Tuning a minibinder against a Streptomyces peptidase inhibitor

The binder covered a strand on the target's surface and the loops around it, a patch where aromatic side chains lay among polar and charged ones. The target was a peptidase inhibitor family I36 protein from an unclassified Streptomyces, and the binder was a minibinder of 64 residues. All structures and binding effects described here were computed rather than measured.

Target sequence: MVKRRMISAVLGTAAAAGLTMVASAPAQAVDRNCYDGNFCVYQAREFNTNYPMYRFSGADANWSDQSAIYDNDSSWKNRWSVTVKVYALANYSTVNTCFNPGYQLGSSGSSSQNDNGRSHKWDGTSWC

Starting binder sequence: QDKMKKYRITITAPDGEVRVQEGYARKIDDDTWAVRKLDNDDPNDVFLEVVLNGMKVEVEELPQ

Predicted structure:
Amino acid sequence: MVKRRMISAVLGTAAAAGLTMVASAPAQAVDRNCYDGNFCVYQAREFNTNYPMYRFSGADANWSDQSAIYDNDSSWKNRWSVTVKVYALANYSTVNTCFNPGYQLGSSGSSSQNDNGRSHKWDGTSWC
Amino acid sequence: QDKMKKYRITITAPDGEVRVQEGYARKIDDDTWAVRKLDNDDPNDVFLEVVLNGMKVEVEELPQ
């Protein structure tokens, strides 16, 4: 079976060869808002896209222009292959939250993590 | 495609909350804008996309 395409039917040969049906993953299992290679920051909890979210493809030393998440970030997804840290101050100062590769967090009860971020970068030398 | 303009993007959430995003930006589709920060002088460096998912969006082109 082709593991790359969980949502696609297998392309088969003519009926004489037999057709193997692969159960499709529901379309909603594919993350349409946060892609491989992104660190994503959401204004709302639980990845709620009724409020703005951002797909980052690089570090951002100062979220001040991203007003929806500046001191207002409430959920996060790290879809990169390296650790990402969110910081309380600009220029990567004072770690709030650490996300190992593939980690996500839909809410935090910590005032140092919730609604407290101002910068982020990947830190490939550490595991949280 | 690669031409960004300086915009103020005003975003209104379903509950009426308003946020403002400024930067050099290009609309990608109805729900997505590519944004480069005002202090970033590399016109090919697009490091974020803002996703608005059908929110009310008002755009104002700003002077260079």

At the start, the binder's fourth strand paired with the target strand around R55, while its first two strands and nearby loops met the target's Y51, P52 and S67.

Round 1 tried N53D, and predicted binding was worse than for the starting design. The binder's loop residue N53 had hydrogen-bonded to the target's T49, including its backbone. The variant could not be placed reliably, but aspartate lacks the amide's hydrogen-bond donor, which may have mattered in this background.

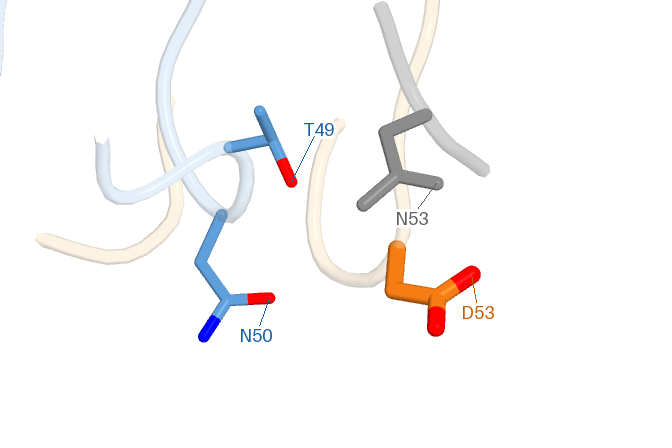
N53D laid onto the earlier pose near target T49 and N50, with the old side chain gray, the new one orange and target residues blue. Only one of the repeated predictions is pictured each time, with dashes for its possible hydrogen bonds; some don't hold up in repeat predictions, and the text doesn't count them.

In round 2, R19H/N53D seemed to leave predicted affinity lower. The binder's R19, on the second strand, had rested against the target's A68. No dependable pose emerged, and since N53D was unfavorable alone, the histidine's share was unknown.

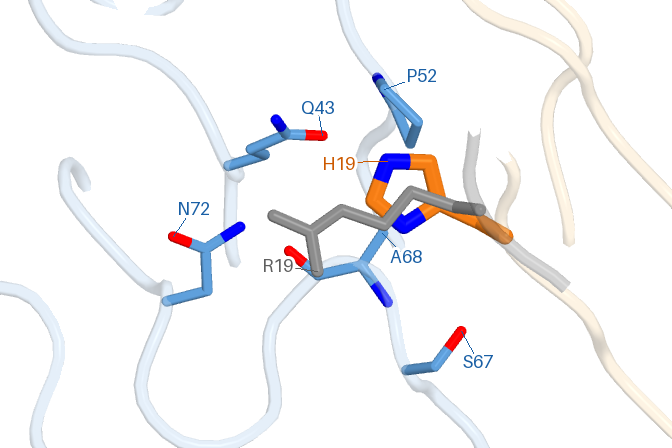
R19H near target Q43, P52 and A68.

Swapped into the starting design in round 3, E17A/L52F impaired modelled binding. Alanine could not keep the hydrogen bond from the binder's second strand to the target's Q43, while loop residue L52 had no steady contact to lose. Without a trustworthy pose, neither edit could be singled out.

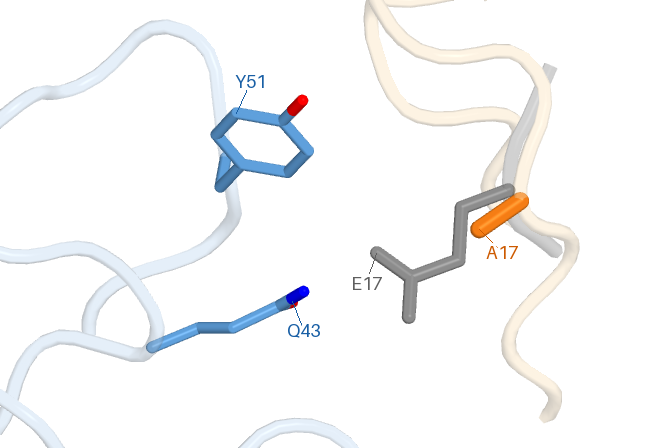
E17A laid onto the earlier pose near target Q43 and Y51.

Round 4's E49A/V50E was predicted to leave the binder holding less tightly. On its fourth strand, E49 had formed a salt bridge with the target's R55, and V50 had lain against Y54. The new pose was uncertain, but removing a charge pair and putting a charge at a nonpolar contact were both plausible costs.

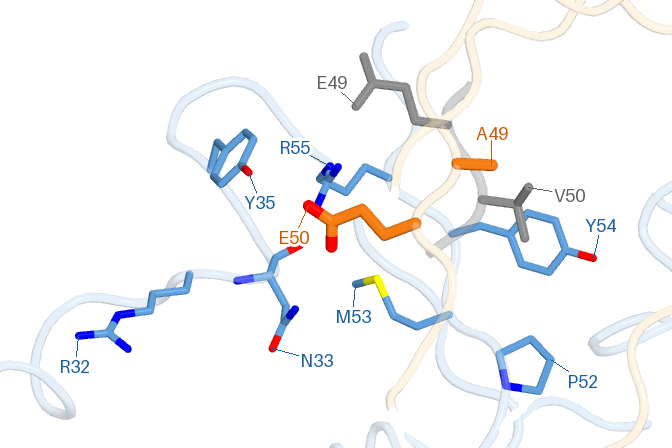
E49A/V50E laid onto the earlier pose near target M53, Y54 and R55.

The computed effect of D15W in round 5 was reduced binding. The binder's loop residue D15 had both touched and hydrogen-bonded to the target's Y51. Tryptophan probably could not reproduce that compact polar contact, though no reliable pose showed this.

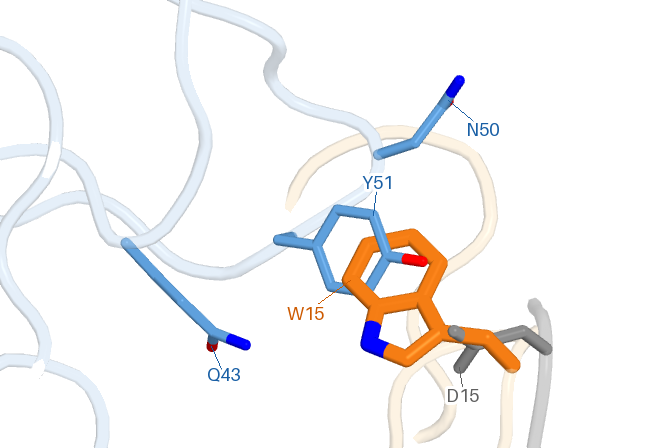
D15W laid onto the earlier pose near target Q43, N50 and Y51.

Round 6 brought R19F/L48E, which greatly improved predicted binding and gave the best design so far. Where the binder's R19 had met only the target's A68, F19 also reached Q43, Y51 and P52, a ring-rich surface suited to an aromatic side chain. On the fourth strand, E48 kept leucine's contact with the target's F56, lost Y54 and Q66, and sat near the like-charged D60. Phenylalanine was thus the likelier source of the gain, although neither edit was tried alone.

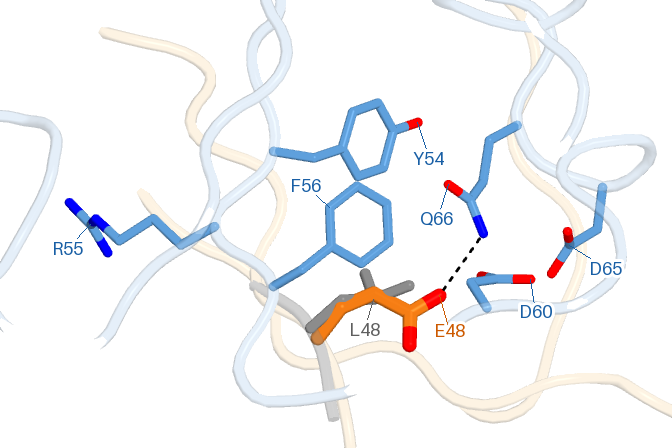
L48E near target Y54, F56, D60 and Q66.

Round 7 added E22V/E48W, which was predicted to bind better and was carried forward. Binder position 22, on the second strand, kept its backbone bond to the target's D65. W48 removed the charge near the target's D60, lay against R55 and S57, and paired with the backbone of R55, while the binder's F47 gained contact with Y54 and F56. Since E49 had originally made that backbone pairing, the fourth strand appeared to have slid by one residue.

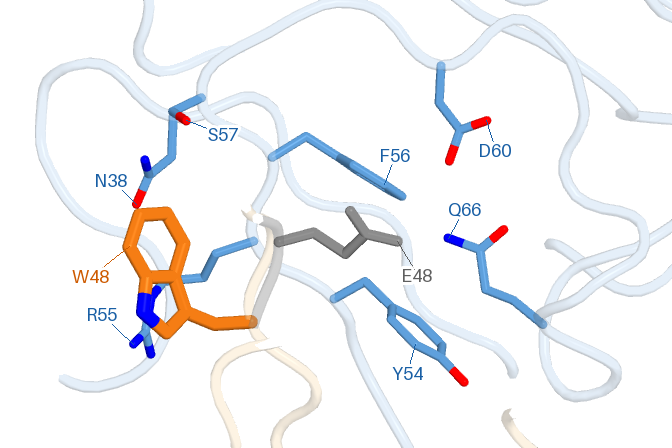
E48W near target R55, F56, S57 and D60.

In round 8, D15I/V22Y appeared to leave computed affinity far lower. I15 still touched the target's Y51 but could not hydrogen-bond to it. Y22 added contact with the target's D65, yet the binder's F47 came away from Y54, F56 and Q66. Either loss could have contributed.

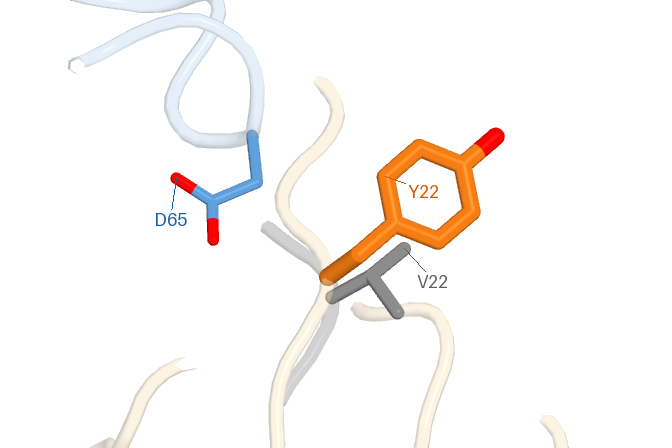
V22Y beside target D65.

Introduced into the best design so far in round 9, F19H/L52P severely impaired predicted binding and left the pose unresolved. The more polar histidine may have suited F19's site poorly. Proline may also have distorted the loop where the binder's L52 had come to touch the target's T49.

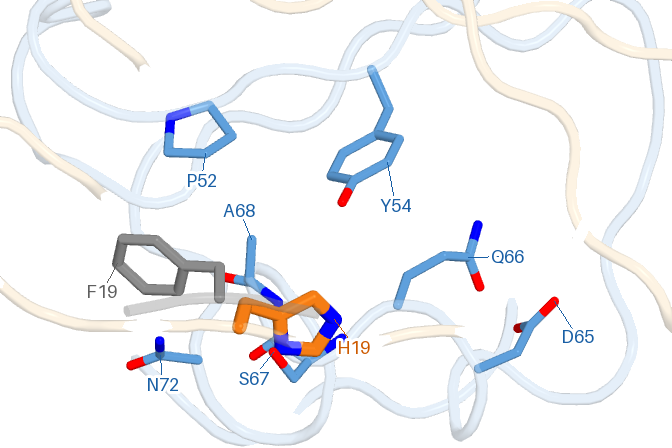
F19H laid onto the earlier pose near target P52, Y54 and A68.

With A13K in round 10, the binder was expected to hold far less tightly. This first-strand position still touched the target's Y51, but the pose shifted. The binder's I11 left P52, and Y51 lost its hydrogen bond with D15 and its contact with F19. The site apparently had little room for a long side chain.

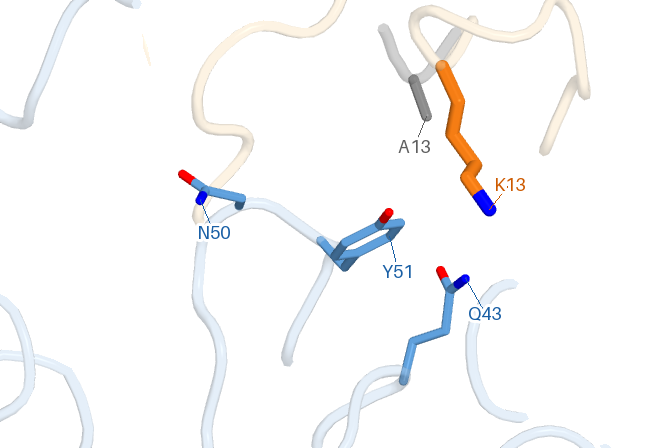
A13K near target Q43, N50 and Y51.

The modelled effect of E17Q/K37R in round 11 was a large drop in binding. Binder position 17 only grazed the target before and after. Loop residue K37, however, had formed salt bridges with the target's D60 and D65 and bonded to the backbone of N62, whereas arginine kept only the D60 bridge. F47 also lost the target's Y54 and F56. Conserving the charge may not have conserved the fit, though the edits were not separated.

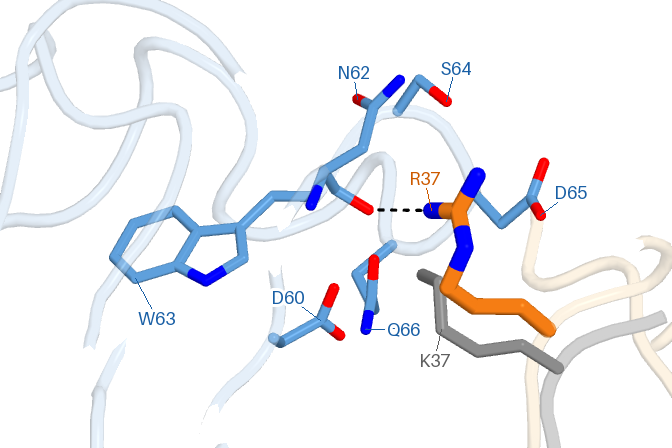
K37R near target D60, N62 and D65.

Round 12 tried E49L, which improved predicted binding and was kept. The binder's E49 by then lay against the target's Y54 and hydrogen-bonded to it, no longer pairing with R55. Leucine gave up that bond but kept the contact, probably offering the ring a better nonpolar partner. The binder's Q21 regained a hydrogen bond to Y54, and K37 gained one to Q66.

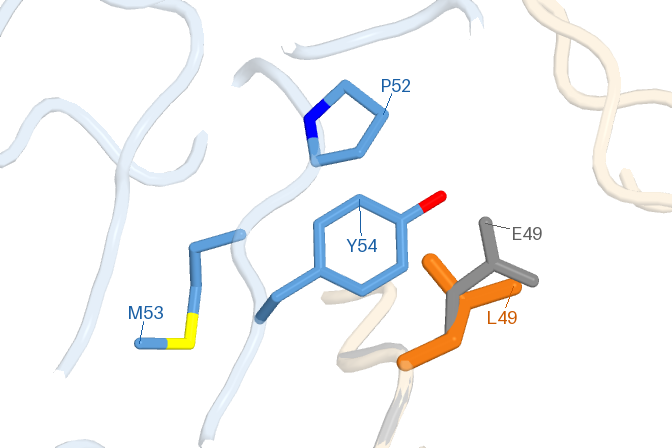
E49L near target P52, M53 and Y54.

Round 13 compared M55K with the best design so far, and predicted binding was worse. The binder's loop residue M55 had nestled against the target's N50, Y51 and P52. Lysine made no lasting contact, suggesting that a charged tip did not suit this patch.

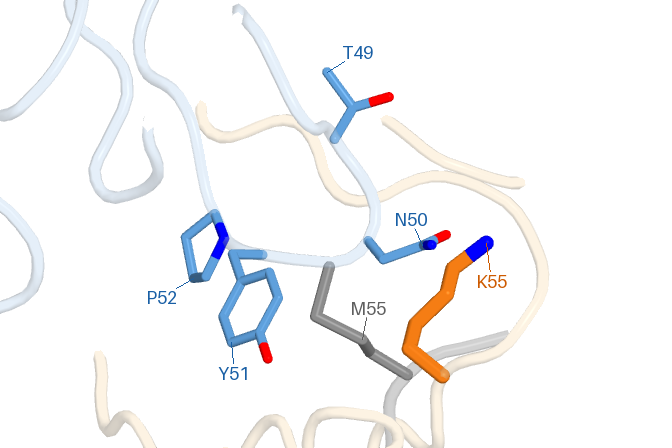
M55K near target N50, Y51 and P52.

In round 14, M55E seemed to leave modelled affinity much lower. Glutamate likewise lost methionine's contacts, the pose moved, and the binder's N53 lost hydrogen bonds to the target's N50 and the T49 backbone. Because both charges fared poorly, lost nonpolar packing was the simplest explanation.

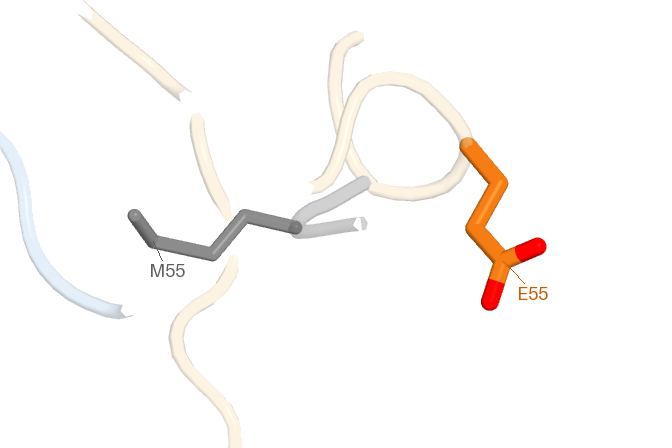
M55E with the old binder laid onto the new pose and no target residue close enough to draw.

Placed in the best design so far in round 15, V22Y/F47P sharply impaired computed binding. Binder position 22 only brushed the target's D65 either way. F47 had covered the target's Y54, F56 and Q66, but proline reached only F56. A smaller side chain ill suited to strands was a plausible cause, though V22Y could have contributed.

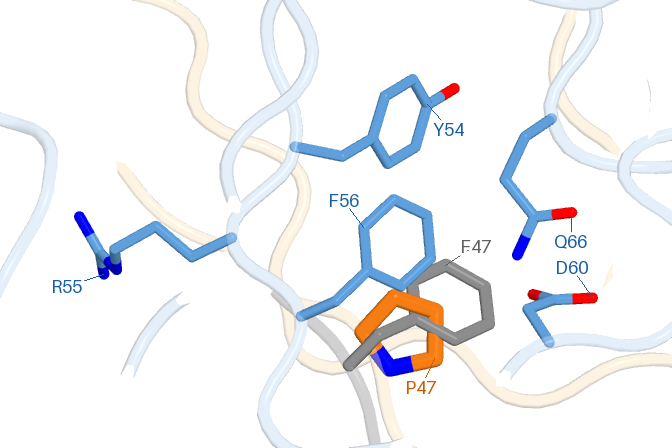
F47P near target Y54, F56 and Q66.

Round 16's A13F/V20T was predicted to loosen binding greatly, and no credible pose was found. Phenylalanine may have crowded the target's Y51, consistent with the A13K result. The binder's V20, on the second strand, had bonded to the target's S67 through its backbone, so those contacts did not explain any effect of threonine.

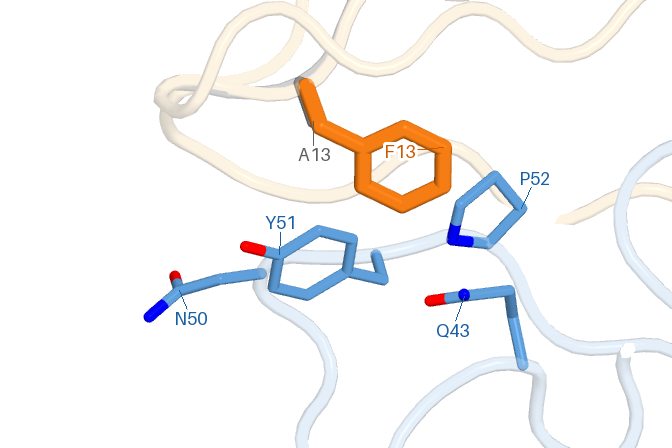
A13F laid onto the earlier pose near target N50, Y51 and P52.

With P14W/Q21K in round 17, modelled binding was comparable to that of the best design so far, and the edits were not kept. In the binder's loop, W14 lost proline's contact with the target's N50. On the second strand, K21 traded glutamine's hydrogen bonds for a salt bridge to the target's D65, a hydrogen bond to Q66, and packing against Y54 and Q66. Gains and losses may have cancelled.

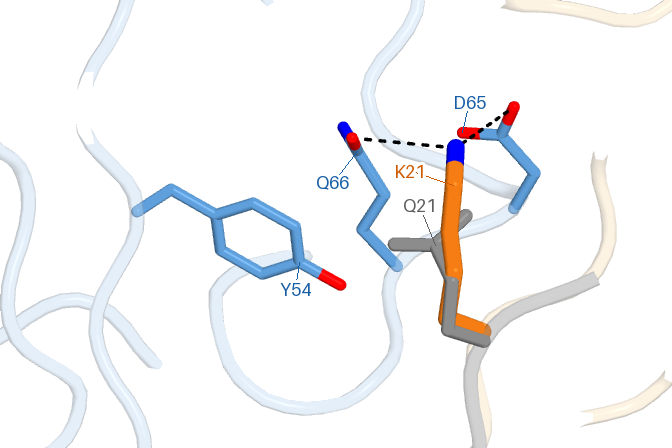
Q21K near target Y54, D65 and Q66.

Round 18 returned to N53D, which left predicted binding about the same and was not kept. Aspartate lost N53's hydrogen bonds to the target's T49 and N50 and made no steady contact. The contrast with round 1 suggested that these bonds mattered less once the rest of the interface had improved.

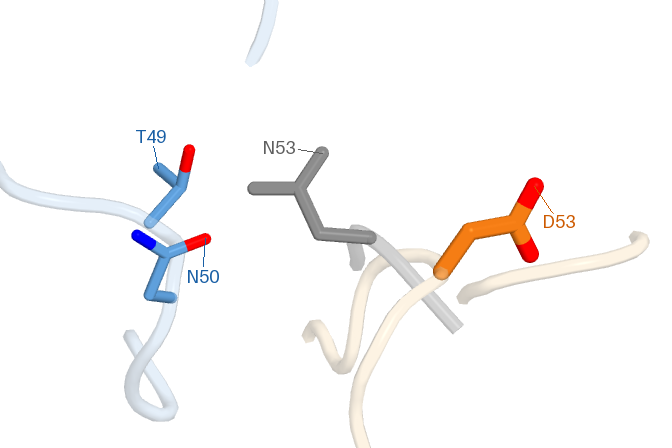
N53D near target T49 and N50.

The best design overall came from round 12. It carried R19F/E22V/L48W/E49L and was predicted to bind far better than the start, with a confidently modelled interface.

Final binder sequence: QDKMKKYRITITAPDGEVFVQVGYARKIDDDTWAVRKLDNDDPNDVFWLVVLNGMKVEVEELPQ

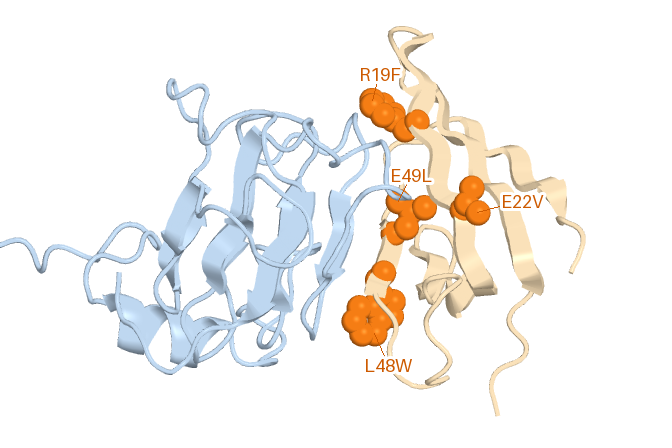
The final complex, with the target pale blue, the binder pale orange and side chains that differ from the start as orange spheres.

The predictions favored a binder that paired backbones with the target's M53, R55 and S67 and covered its exposed rings with nonpolar side chains. Binder F19 and M55 served the target's Y51 and P52, while F47, W48 and L49 covered the stretch from Y54 to S57. Around these, the favored design kept a small alanine at 13, a hydrogen-bonding aspartate at 15, and a lysine at 37 facing the target's acidic D60 and D65. The preferences at 19, 37, 47 and 48 rested on paired edits and were less certain. Binder positions 14, 21 and 53 appeared more tolerant in the improved design. The predictions argued against bulk at 13 or 15 and charge at 55, and more tentatively against histidine at 19, arginine at 37 and proline at 47 or 52.